Interviewer: The target is a bacterial protein annotated as a plasmid pRiA4b Orf3-like domain-containing protein, and the chain shown may be only one domain of it. Its sequence is: MIWTLKIECEWGRHLEEECIRMIEIEEESTLYDLHLLIQKLVKFDNDHLFEFFRGRHFKNRKPLFSEDAWDFDYEKAIDNYHQMTLNEIYPLPKGLKLFYHFDFGDDWIFKITKSRKKPKSPDKDVEYPQLIESIGPSPQQYPIWEE
The binder is an antibody Fv, numbered sequentially along each chain. The starting heavy and light chains are: VH: DVQLQESGPSLVKPSQTLSLTCSVTGDSKKVPGWSWIRKFPGNRLEYMGYVLNDGNTNYNPSLKSRISITRDTSKNQYYLDLNSVTTEDTATYYCANLLLFYWGQGTLVTVSA VL: DIVLTQSPATLSVTPGNSVSLSCRASQSVGNRLHWYQQKSHESPRLLIKYASRLESGIPSRFSGSGSGTDFTLSINSVETEDFGMYFCQQNDNRPTTFGGGTKLEIK

In silico complex, binder last:
Amino acid sequence: MIWTLKIECEWGRHLEEECIRMIEIEEESTLYDLHLLIQKLVKFDNDHLFEFFRGRHFKNRKPLFSEDAWDFDYEKAIDNYHQMTLNEIYPLPKGLKLFYHFDFGDDWIFKITKSRKKPKSPDKDVEYPQLIESIGPSPQQYPIWEE
Amino acid sequence: DVQLQESGPSLVKPSQTLSLTCSVTGDSKKVPGWSWIRKFPGNRLEYMGYVLNDGNTNYNPSLKSRISITRDTSKNQYYLDLNSVTTEDTATYYCANLLLFYWGQGTLVTVSA
Amino acid sequence: DIVLTQSPATLSVTPGNSVSLSCRASQSVGNRLHWYQQKSHESPRLLIKYASRLESGIPSRFSGSGSGTDFTLSINSVETEDFGMYFCQQNDNRPTTFGGGTKLEIK
């Protein structure tokens, strides 16, 4: 089945303008697939570490995996992201959202929301994932400074 | 697709430092880290360790403090240094992505007086 | 360290026949067990990840099963290109370890 997701940049050290991307994606897509898609959608270089977490707000972090609450192991997290699919993550507990955090220095944080649109069968003429709406420019990962 | 190429000396003398380079091209620039593995004569494989894109490392305890894995992300190159080698370090050395899904061609390093 | 024991060490087979290769872990590794093929003068090639997931581009005659401590790689109707070494690998517990390998050779 194909889902509609809203991907919204909520925070970033250099965030200046609204950035929202609406996409159609297979429910069996992994979190690692979603990571790669977000990097492509916002035209980042994918050159820093990343993680997924859940929370009511991006400042109220809850780990996605219970083992990470105490002893975060990045290799294990990446391994889990290759296995965990969107249809295993959603629905989230009431009030919680999925967040994607890229670059632990610049703190690029994206909120990921599953649309209320009914899931649909794949269109055989469409390659998924597909961008269906784009609001605002891509954020500048590396702004240019003339000082 | 990923292209990985190990390079460095094929012969190293005992007590010296073995230094190898992994050069990476293609979509591999989109991975969070890189690993080194070696295969001894007799087909025994040993995981050596990794370096992440932020420079953090994790090493096999069997290599103690002899190993150093570093990176230059601007050149898309990853480096292995193994200090104080002995003939028991003779092996084919491979680089691979963090989770070992893609491997390089390997380079044979012989440690001999 | 988690020890992975592969058996048999060598398996002779006539092309067209089917085979199964065993990998046993010294403690549970869940599904974090992967299978590789390595032919002479080549690098390892990933066949199966997470015990049973066939890697893209790998022929469907390869399959994996098992969980916990006992794992099997199966090759249905072995082809001449399948001869070589087969390794299992776990990444559930540090350090990552490999099995000793099974050599698949022509009978």
């Amino acid at each position: 089945m194909i889902w509609t997701l809203k991907i919204e940049c909520e925070w970033g050290r250099h965030l200046e303008e609204e950035c929202i991307r609406m996409i159609e994606i297979e429910e069996e897509s992994t979190l690692y697939d979603l990571h790669l898609l977000i990097q492509k959608l916002v035209k980042f270089d994918n050159d820093h570490l990343f993680e997924f977490f859940r929370g009511r707000h991006f400042k109220n972090r809850k780990p996605l995996f219970s083992e990470d609450a105490w002893d975060f192991d990045y290799e294990k997290a990446i391994d889990n992201y290759h296995q965990m699919t969107l249809n295993e993550i959603y629905p989230l507990p009431k009030g919680l959202k999925l967040f994607y955090h890229f670059d632990f220095g610049d703190d690029w944080i994206f909120k990921i929301t599953k649309s209320r649109k009914k899931p649909k069968s794949p269109d055989k003429d469409v390659e998924y994932p597909q961008l269906i709406e784009s609001i605002g420019p891509s954020p500048q990962q590396y702004p240019i400074w003339e000082e | 697709d990923v292209q990985l190429q190990e390079s460095g000396p094929s012969l190293v003398k005992p007590s010296q430092t073995l230094s190898l380079t992994c050069s990476v091209t293609g979509d591999s620039k989109k991975v969070p880290g890189w690993s080194w593995i070696r295969k001894f004569p007799g087909n025994r494989l040993e995981y050596m360790g990794y370096v992440l894109n932020d420079g953090n490392t994790n090493y096999n305890p069997s290599l103690k403090s002899r190993i150093s894995i570093t990176r230059d992300t601007s050149k898309n190159q990853y480096y292995l240094d193994l200090n104080s080698v002995t003939t028991e370090d003779t092996a084919t050395y491979y680089c691979a992505n963090l989770l070992l899904f893609y491997w390089g061609q390997g380079t044979l390093v012989t440690v001999s007086a | 360290d988690i020890v992975l024991t592969q058996s048999p060490a060598t398996l002779s087979v006539t092309p067209g026949n089917s085979v199964s290769l065993s990998c046993r872990a010294s403690q549970s590794v869940g599904n974090r067990l992967h299978w590789y093929q390595q032919k002479s003068h080549e690098s390892p090639r990933l066949l199966i990840k997470y015990a049973s997931r066939l890697e893209s581009g790998i022929p469907s005659r390869f399959s994996g099963s098992g969980s916990g401590t006992d794992f099997t790689l199966s090759i249905n109707s072995v082809e001449t290109e399948d001869f070589g070494m087969y390794f299992c690998q776990q990444n559930d517990n540090r350090p990552t370890t490999f099995g000793g390998g099974t050599k698949l050779e022509i009978k």
What does the site look like?

Designer: Mostly one helical stretch of the target, Tyr74 to Gln83, joined by helix residue Tyr32 and loop residues Leu49 and Asp73. It mixes greasy side chains such as Ile78 with acids (Asp73, Glu75, Asp79) and a base, Lys76. In the starting model, the heavy chain covers the greasier part and the light chain the more polar part. Everything here, structures and rankings alike, is computational prediction; no assay stands behind it.

Interviewer: Start with the heavy chain's third loop: proline in place of Leu100.

Designer: That mutant ranks lower than the starting design, which remains the current lead. Leu100 has no steady contact with the target to lose, and the model gives no trustworthy placement for the proline. The contacts don't explain the drop.

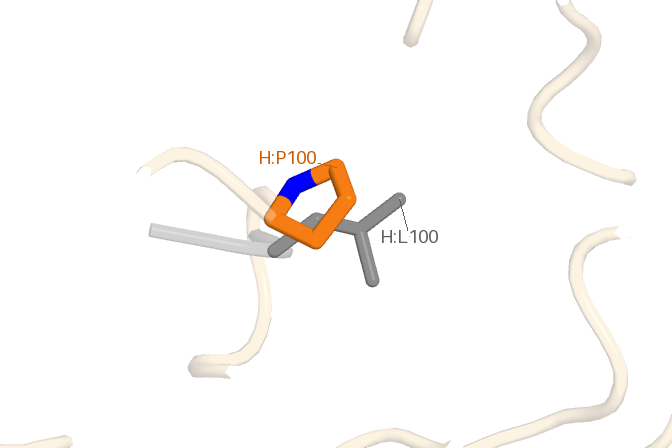
Heavy-chain proline in place of Leu100, with the old side chain gray and the new one orange; no target residue, which would be blue, is close enough to be drawn. Throughout, dashed lines are the polar contacts of just the one model drawn; the text follows the consensus of the predictions, so the two can differ.

Interviewer: On the light chain, what about serine in place of Arg32?

Designer: It ranks about level with the current lead, so it isn't carried forward. Arg32 forms a salt bridge with target Asp79 and a hydrogen bond to Asn80, but it also sits near the like-charged Lys76. Serine only grazes Asp79 and Gln83. Perhaps relief from Lys76 offsets the lost salt bridge.

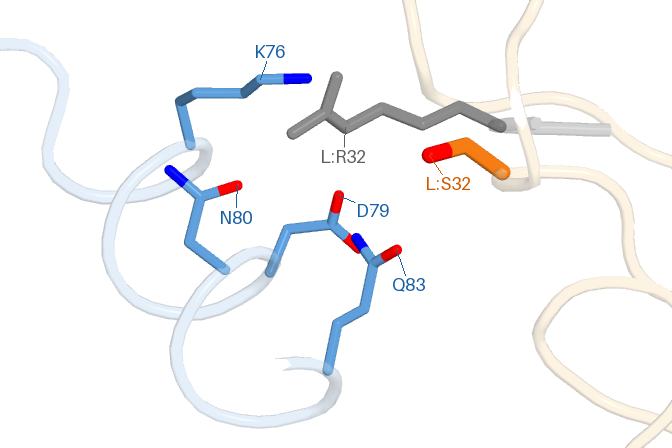
Light-chain serine in place of Arg32, near target Lys76, Asp79, Asn80 and Gln83.

Interviewer: Now a double mutant in the light chain: asparagine in place of Tyr50 and aspartate in place of Arg53.

Designer: The pair is predicted to impair binding severely, and the lead stays put. Light Tyr50 hydrogen-bonds to Asp79 and packs against Asp79, His82 and Gln83, while Arg53 makes only slight contact with the last two. Neither replacement is placed reliably. Asparagine may be too short to stand in for tyrosine, but the mutations come together, so the blame can't be divided.

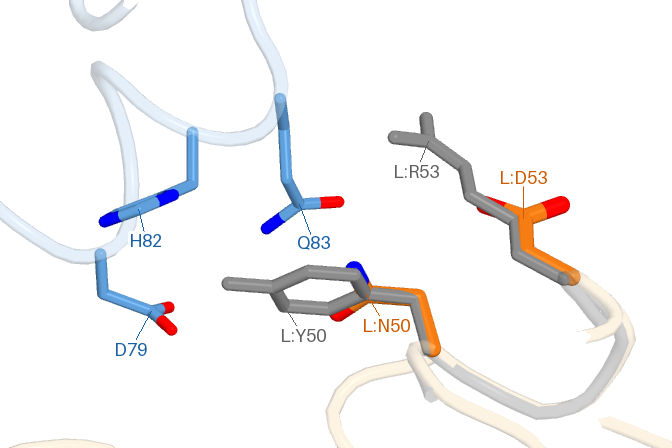
Light-chain asparagine in place of Tyr50 and aspartate in place of Arg53, laid onto the earlier design's pose near target Asp79, His82 and Gln83.

Interviewer: Back to light Arg32, this time with methionine in its place.

Designer: This one ranks far lower and is dropped. The salt bridge with Asp79 and the hydrogen bond to Asn80 have no dependable replacement in the model. Since serine holds level here, losing the charge can't be the whole story; a greasy side chain among charged and polar neighbors is the likelier problem.

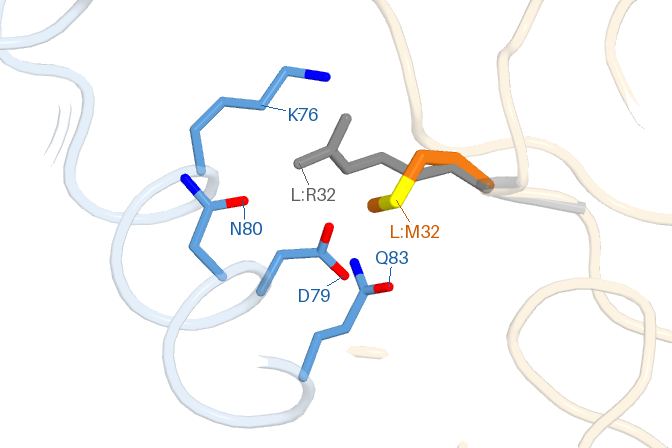
Light-chain methionine in place of Arg32, laid onto the earlier design's pose near target Lys76, Asp79, Asn80 and Gln83.

Interviewer: And arginine in place of light Tyr50?

Designer: Binding is predicted to improve, and this mutant becomes the current lead. Tyrosine's hydrogen bonds to Asp79 give way to a salt bridge with that same residue, plus a hydrogen bond to Asn80 and packing on Gln83. A positive charge facing an acid is the probable benefit. Elsewhere, light Arg32 gains a salt bridge with Glu67, and heavy Asn53 now reaches Asn46 and Asp47, though a few other contacts disappear.

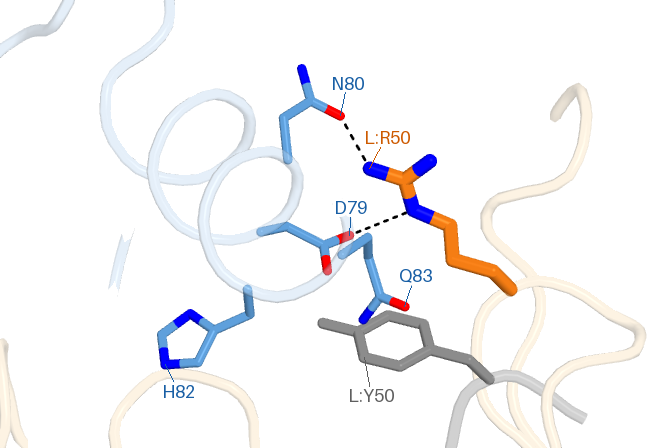
Light-chain arginine in place of Tyr50, near target Asp79, Asn80, His82 and Gln83.

Interviewer: Next, one mutation in each chain: isoleucine in place of heavy Asn53 and lysine in place of light Arg94.

Designer: Together they rank higher, and both are carried forward in the new lead. Asn53 hydrogen-bonds to the backbone of Asn46 and packs on Asp47; isoleucine gives up the bond and packs on Asp47 and His48. Lysine keeps arginine's salt bridges with Asp73 and Glu75, as its matching charge allows. Which mutation brings the gain is unresolved.

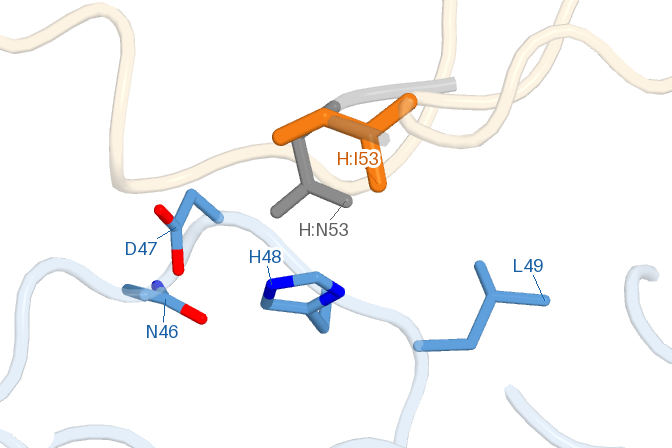
Heavy-chain isoleucine in place of Asn53, near target Asn46, Asp47, His48 and Leu49.

Interviewer: Then asparagine in place of light Lys49, a framework residue?

Designer: No real change in rank, so the current lead stands. Lysine and asparagine both touch Gln83 only lightly, which suggests this position has little influence. Two contacts elsewhere drop out, from heavy Leu98 to Ile78 and from light Arg53 to the backbone of Gln83, without a visible cost.

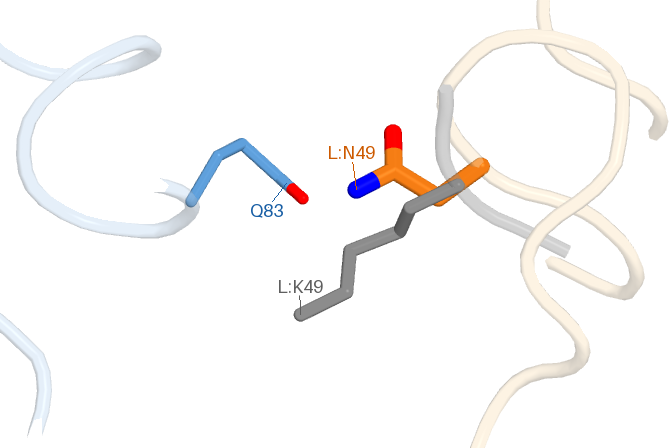
Light-chain asparagine in place of Lys49, near target Gln83.

Interviewer: In the heavy chain's second loop, valine in place of Leu52?

Designer: The mutant ranks lower and isn't kept. Leu52 packs on target Leu49 and Tyr74, whereas valine merely skims them. Both are greasy, so the difference is probably size: valine is smaller and fills less of the space.

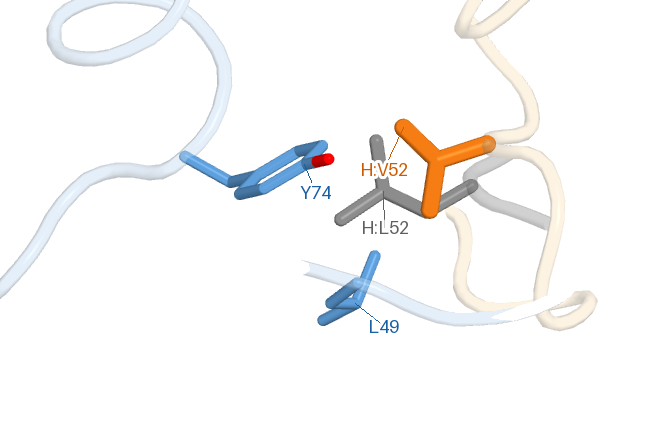
Heavy-chain valine in place of Leu52, near target Leu49 and Tyr74.

Interviewer: Light Arg32 again, now with histidine in its place.

Designer: Roughly a tie with the current lead, which is retained. Arg32 now has salt bridges with both Glu67 and Asp79 and still lies close to Lys76; histidine keeps just a faint touch on Asp79. As with serine, the lost attraction may be balanced by less repulsion from Lys76.

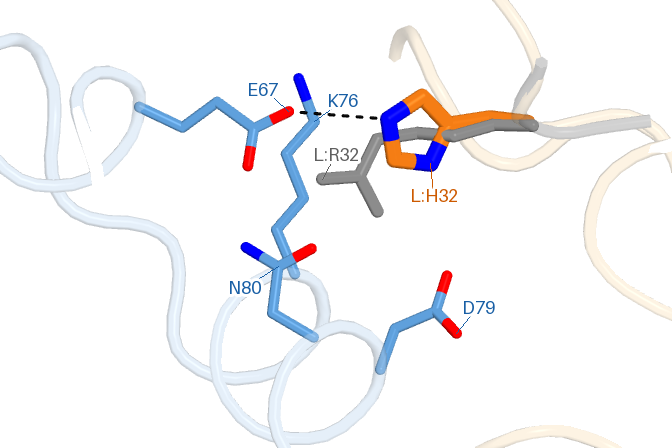
Light-chain histidine in place of Arg32, near target Glu67, Lys76, Asp79 and Asn80.

Interviewer: What does arginine in place of heavy Leu99 do?

Designer: It is predicted to impair binding badly, so the lead is unchanged. Leu99 packs on Ile78, Asp79 and His82, and the model finds no convincing position for arginine. A charged side chain probably suits the space beside greasy Ile78 poorly, even with an acid nearby.

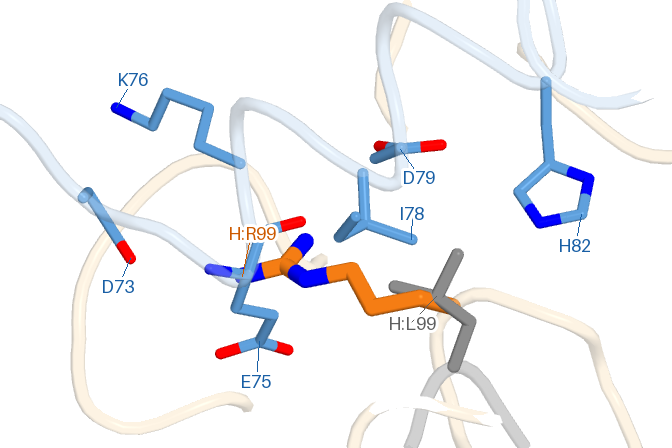
Heavy-chain arginine in place of Leu99, laid onto the earlier design's pose near target Asp73, Glu75, Lys76, Ile78, Asp79 and His82.

Interviewer: Two heavy-chain mutations next: phenylalanine in place of Tyr50 and tyrosine in place of Leu99.

Designer: The double mutant ranks lower and goes no further. Phenylalanine packs on Glu75 just as heavy Tyr50 does. Tyr99 even gains hydrogen bonds to the backbone of Glu75 and Asp79, but packing is lost around it: Ile53 leaves His48, Leu98 leaves Ile78 and Phe101 leaves His82. Those losses may outweigh the new bonds, though the two mutations aren't separated.

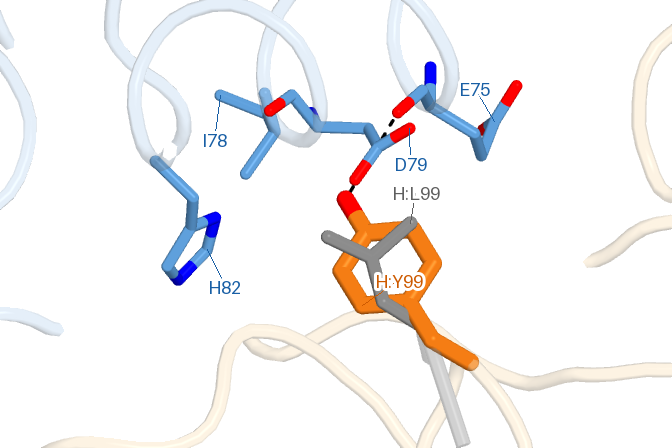
Heavy-chain tyrosine in place of Leu99, near target Glu75, Ile78, Asp79 and His82.

Interviewer: Now lysine in place of heavy Leu99 together with asparagine in place of light Asp92.

Designer: This pair ranks far below the current lead and is set aside. Leu99 loses its packing, and Asp92, whose backbone hydrogen-bonds to Lys76, is replaced by a residue the model can't place with confidence. Lysine is as ill-placed. From this mutant alone, neither can be singled out.

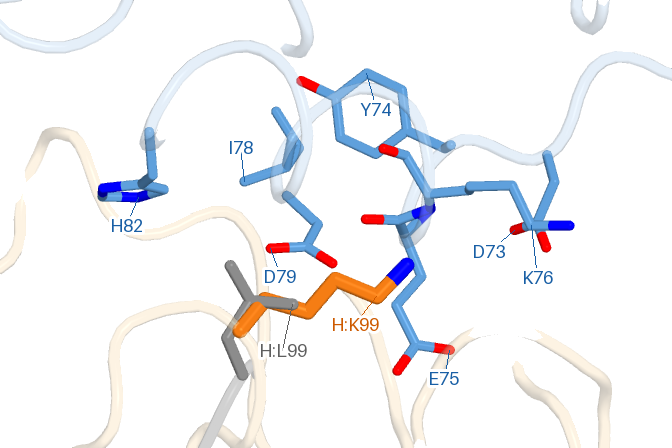
Heavy-chain lysine in place of Leu99, laid onto the earlier design's pose near target Asp73, Tyr74, Glu75, Lys76, Ile78, Asp79 and His82.

Interviewer: So take lysine in place of heavy Leu99 with light Asp92 left alone.

Designer: Still far lower in rank, and the lead holds. Lysine by itself is therefore enough for a large predicted loss, while the effect of Asn92 remains unknown. As with arginine, the likely trouble is a charge where leucine packs against Ile78.

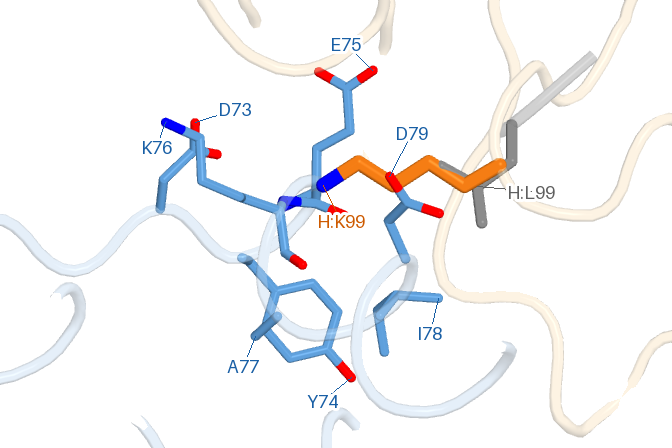
Heavy-chain lysine in place of Leu99, laid onto the earlier design's pose near target Asp73, Tyr74, Glu75, Lys76, Ala77, Ile78 and Asp79.

Interviewer: Another cross-chain pair: leucine in place of heavy Phe101 and glutamine in place of light Arg50.

Designer: Predicted binding gets worse, and neither mutation is kept. Phe101 packs on His82; leucine finds no lasting contact. Glutamine still packs on Gln83 but, being uncharged, can't keep the salt bridge with Asp79, and the hydrogen bond to Asn80 goes too. Either loss could matter, and this mutant doesn't tell them apart.

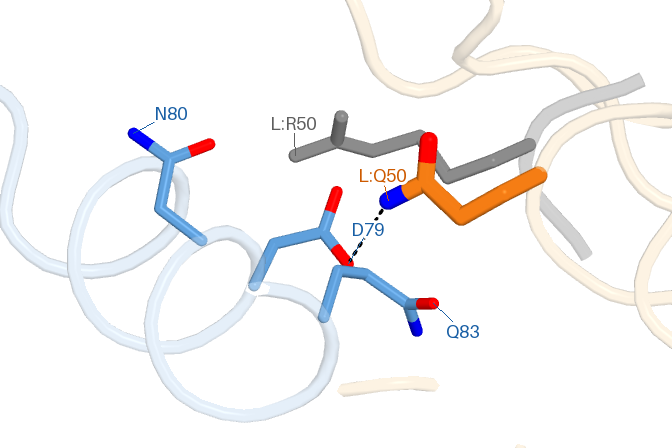
Light-chain glutamine in place of Arg50, near target Asp79, Asn80 and Gln83.

Interviewer: Then tryptophan in place of heavy Lys30, with isoleucine in place of heavy Asp54?

Designer: A steep fall in rank, so the current lead continues. Lys30 hydrogen-bonds to Tyr32 through its backbone and Asp54 packs on Leu49; neither new side chain has a believable placement. Tryptophan's bulk may be hard to fit, but the joint result can't be assigned to it.

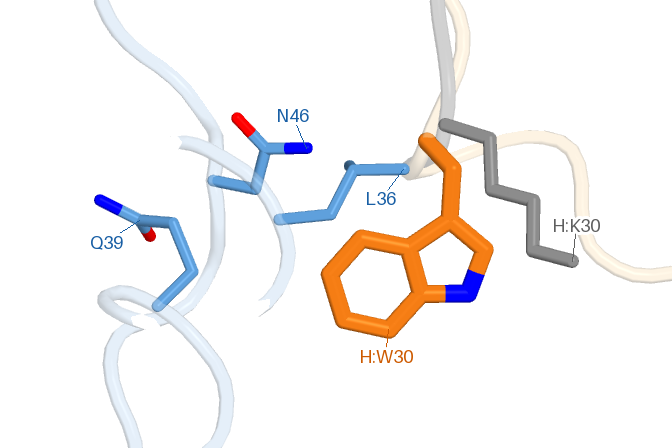
Heavy-chain tryptophan in place of Lys30, near target Leu36, Gln39 and Asn46.

Interviewer: Asparagine in place of heavy Asp54, combined with valine in place of heavy Leu98?

Designer: That combination ranks lower and is left behind. Asn54 packs on Leu49 as Asp54 does. Leu98 packs on Glu75 and Ile78, while valine just brushes Glu75. The smaller side chain is a plausible cause, not an isolated one.

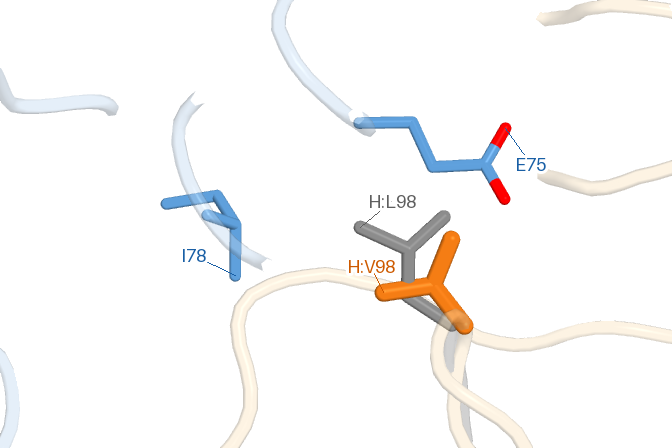
Heavy-chain valine in place of Leu98, near target Glu75 and Ile78.

Interviewer: And isoleucine in place of heavy Pro32, in the first loop?

Designer: It ranks higher and takes over as the current lead. Proline packs on Tyr32 and Ile78; isoleucine lets go of Tyr32, keeps Ile78 and adds Leu49, Phe50 and Tyr74. A larger greasy side chain among largely greasy neighbors is the likely advantage.

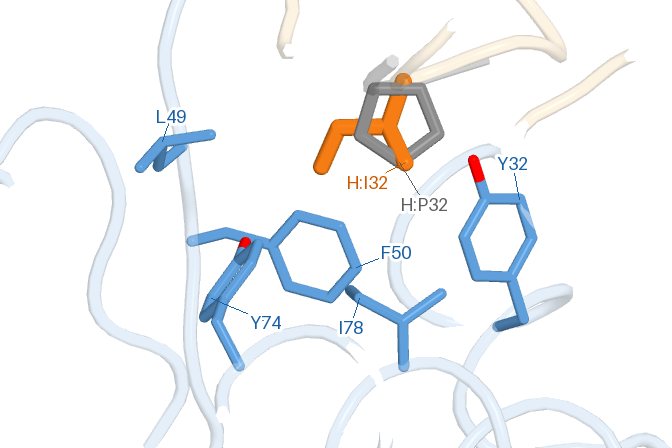
Heavy-chain isoleucine in place of Pro32, near target Tyr32, Leu49, Phe50, Tyr74 and Ile78.

Interviewer: Which design is best overall?

Designer: This one, with Ile32 and Ile53 in the heavy chain and Arg50 and Lys94 in the light. It ranks far above the start, and its modelled interface is confident. Its sequence is: VH: DVQLQESGPSLVKPSQTLSLTCSVTGDSKKVIGWSWIRKFPGNRLEYMGYVLIDGNTNYNPSLKSRISITRDTSKNQYYLDLNSVTTEDTATYYCANLLLFYWGQGTLVTVSA VL: DIVLTQSPATLSVTPGNSVSLSCRASQSVGNRLHWYQQKSHESPRLLIKRASRLESGIPSRFSGSGSGTDFTLSINSVETEDFGMYFCQQNDNKPTTFGGGTKLEIK

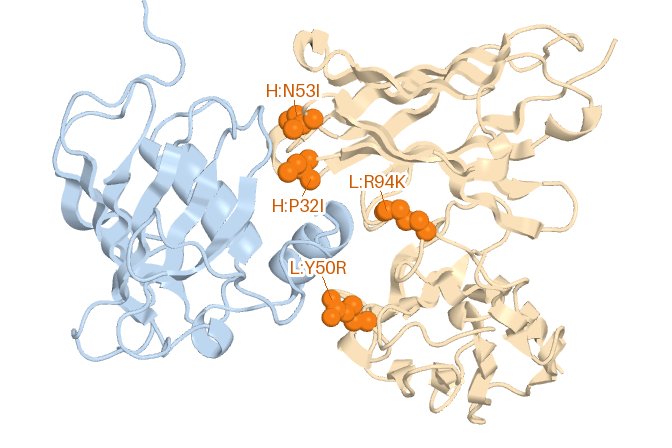
The whole final complex, with the target pale blue, the binder pale orange and the side chains that differ from the start as orange spheres.

Interviewer: What does this target want from a binder?

Designer: The predictions favor a greasy heavy-chain surface against Leu49, Tyr74 and Ile78: isoleucine at 32, and leucine rather than valine at 52. Leucine is also favored at 99, where lysine and arginine are the clearest things to avoid; tyrosine there is tested only alongside another mutation. Keeping Leu98 and Phe101 looks sensible, but their replacements are never tested alone, and isoleucine at 53 shares its credit.

On the light chain, the predictions favor positive charge facing the target's acids: arginine at 50, opposite Asp79, and arginine or lysine at 94, near Asp73 and Glu75. Position 32 tolerates serine or histidine but not methionine, and 49 seems indifferent. Asp92 pairs with Lys76 and is worth keeping as a precaution, since its own contribution is untested. Proline at heavy 100 is best avoided, even though the contacts don't say why.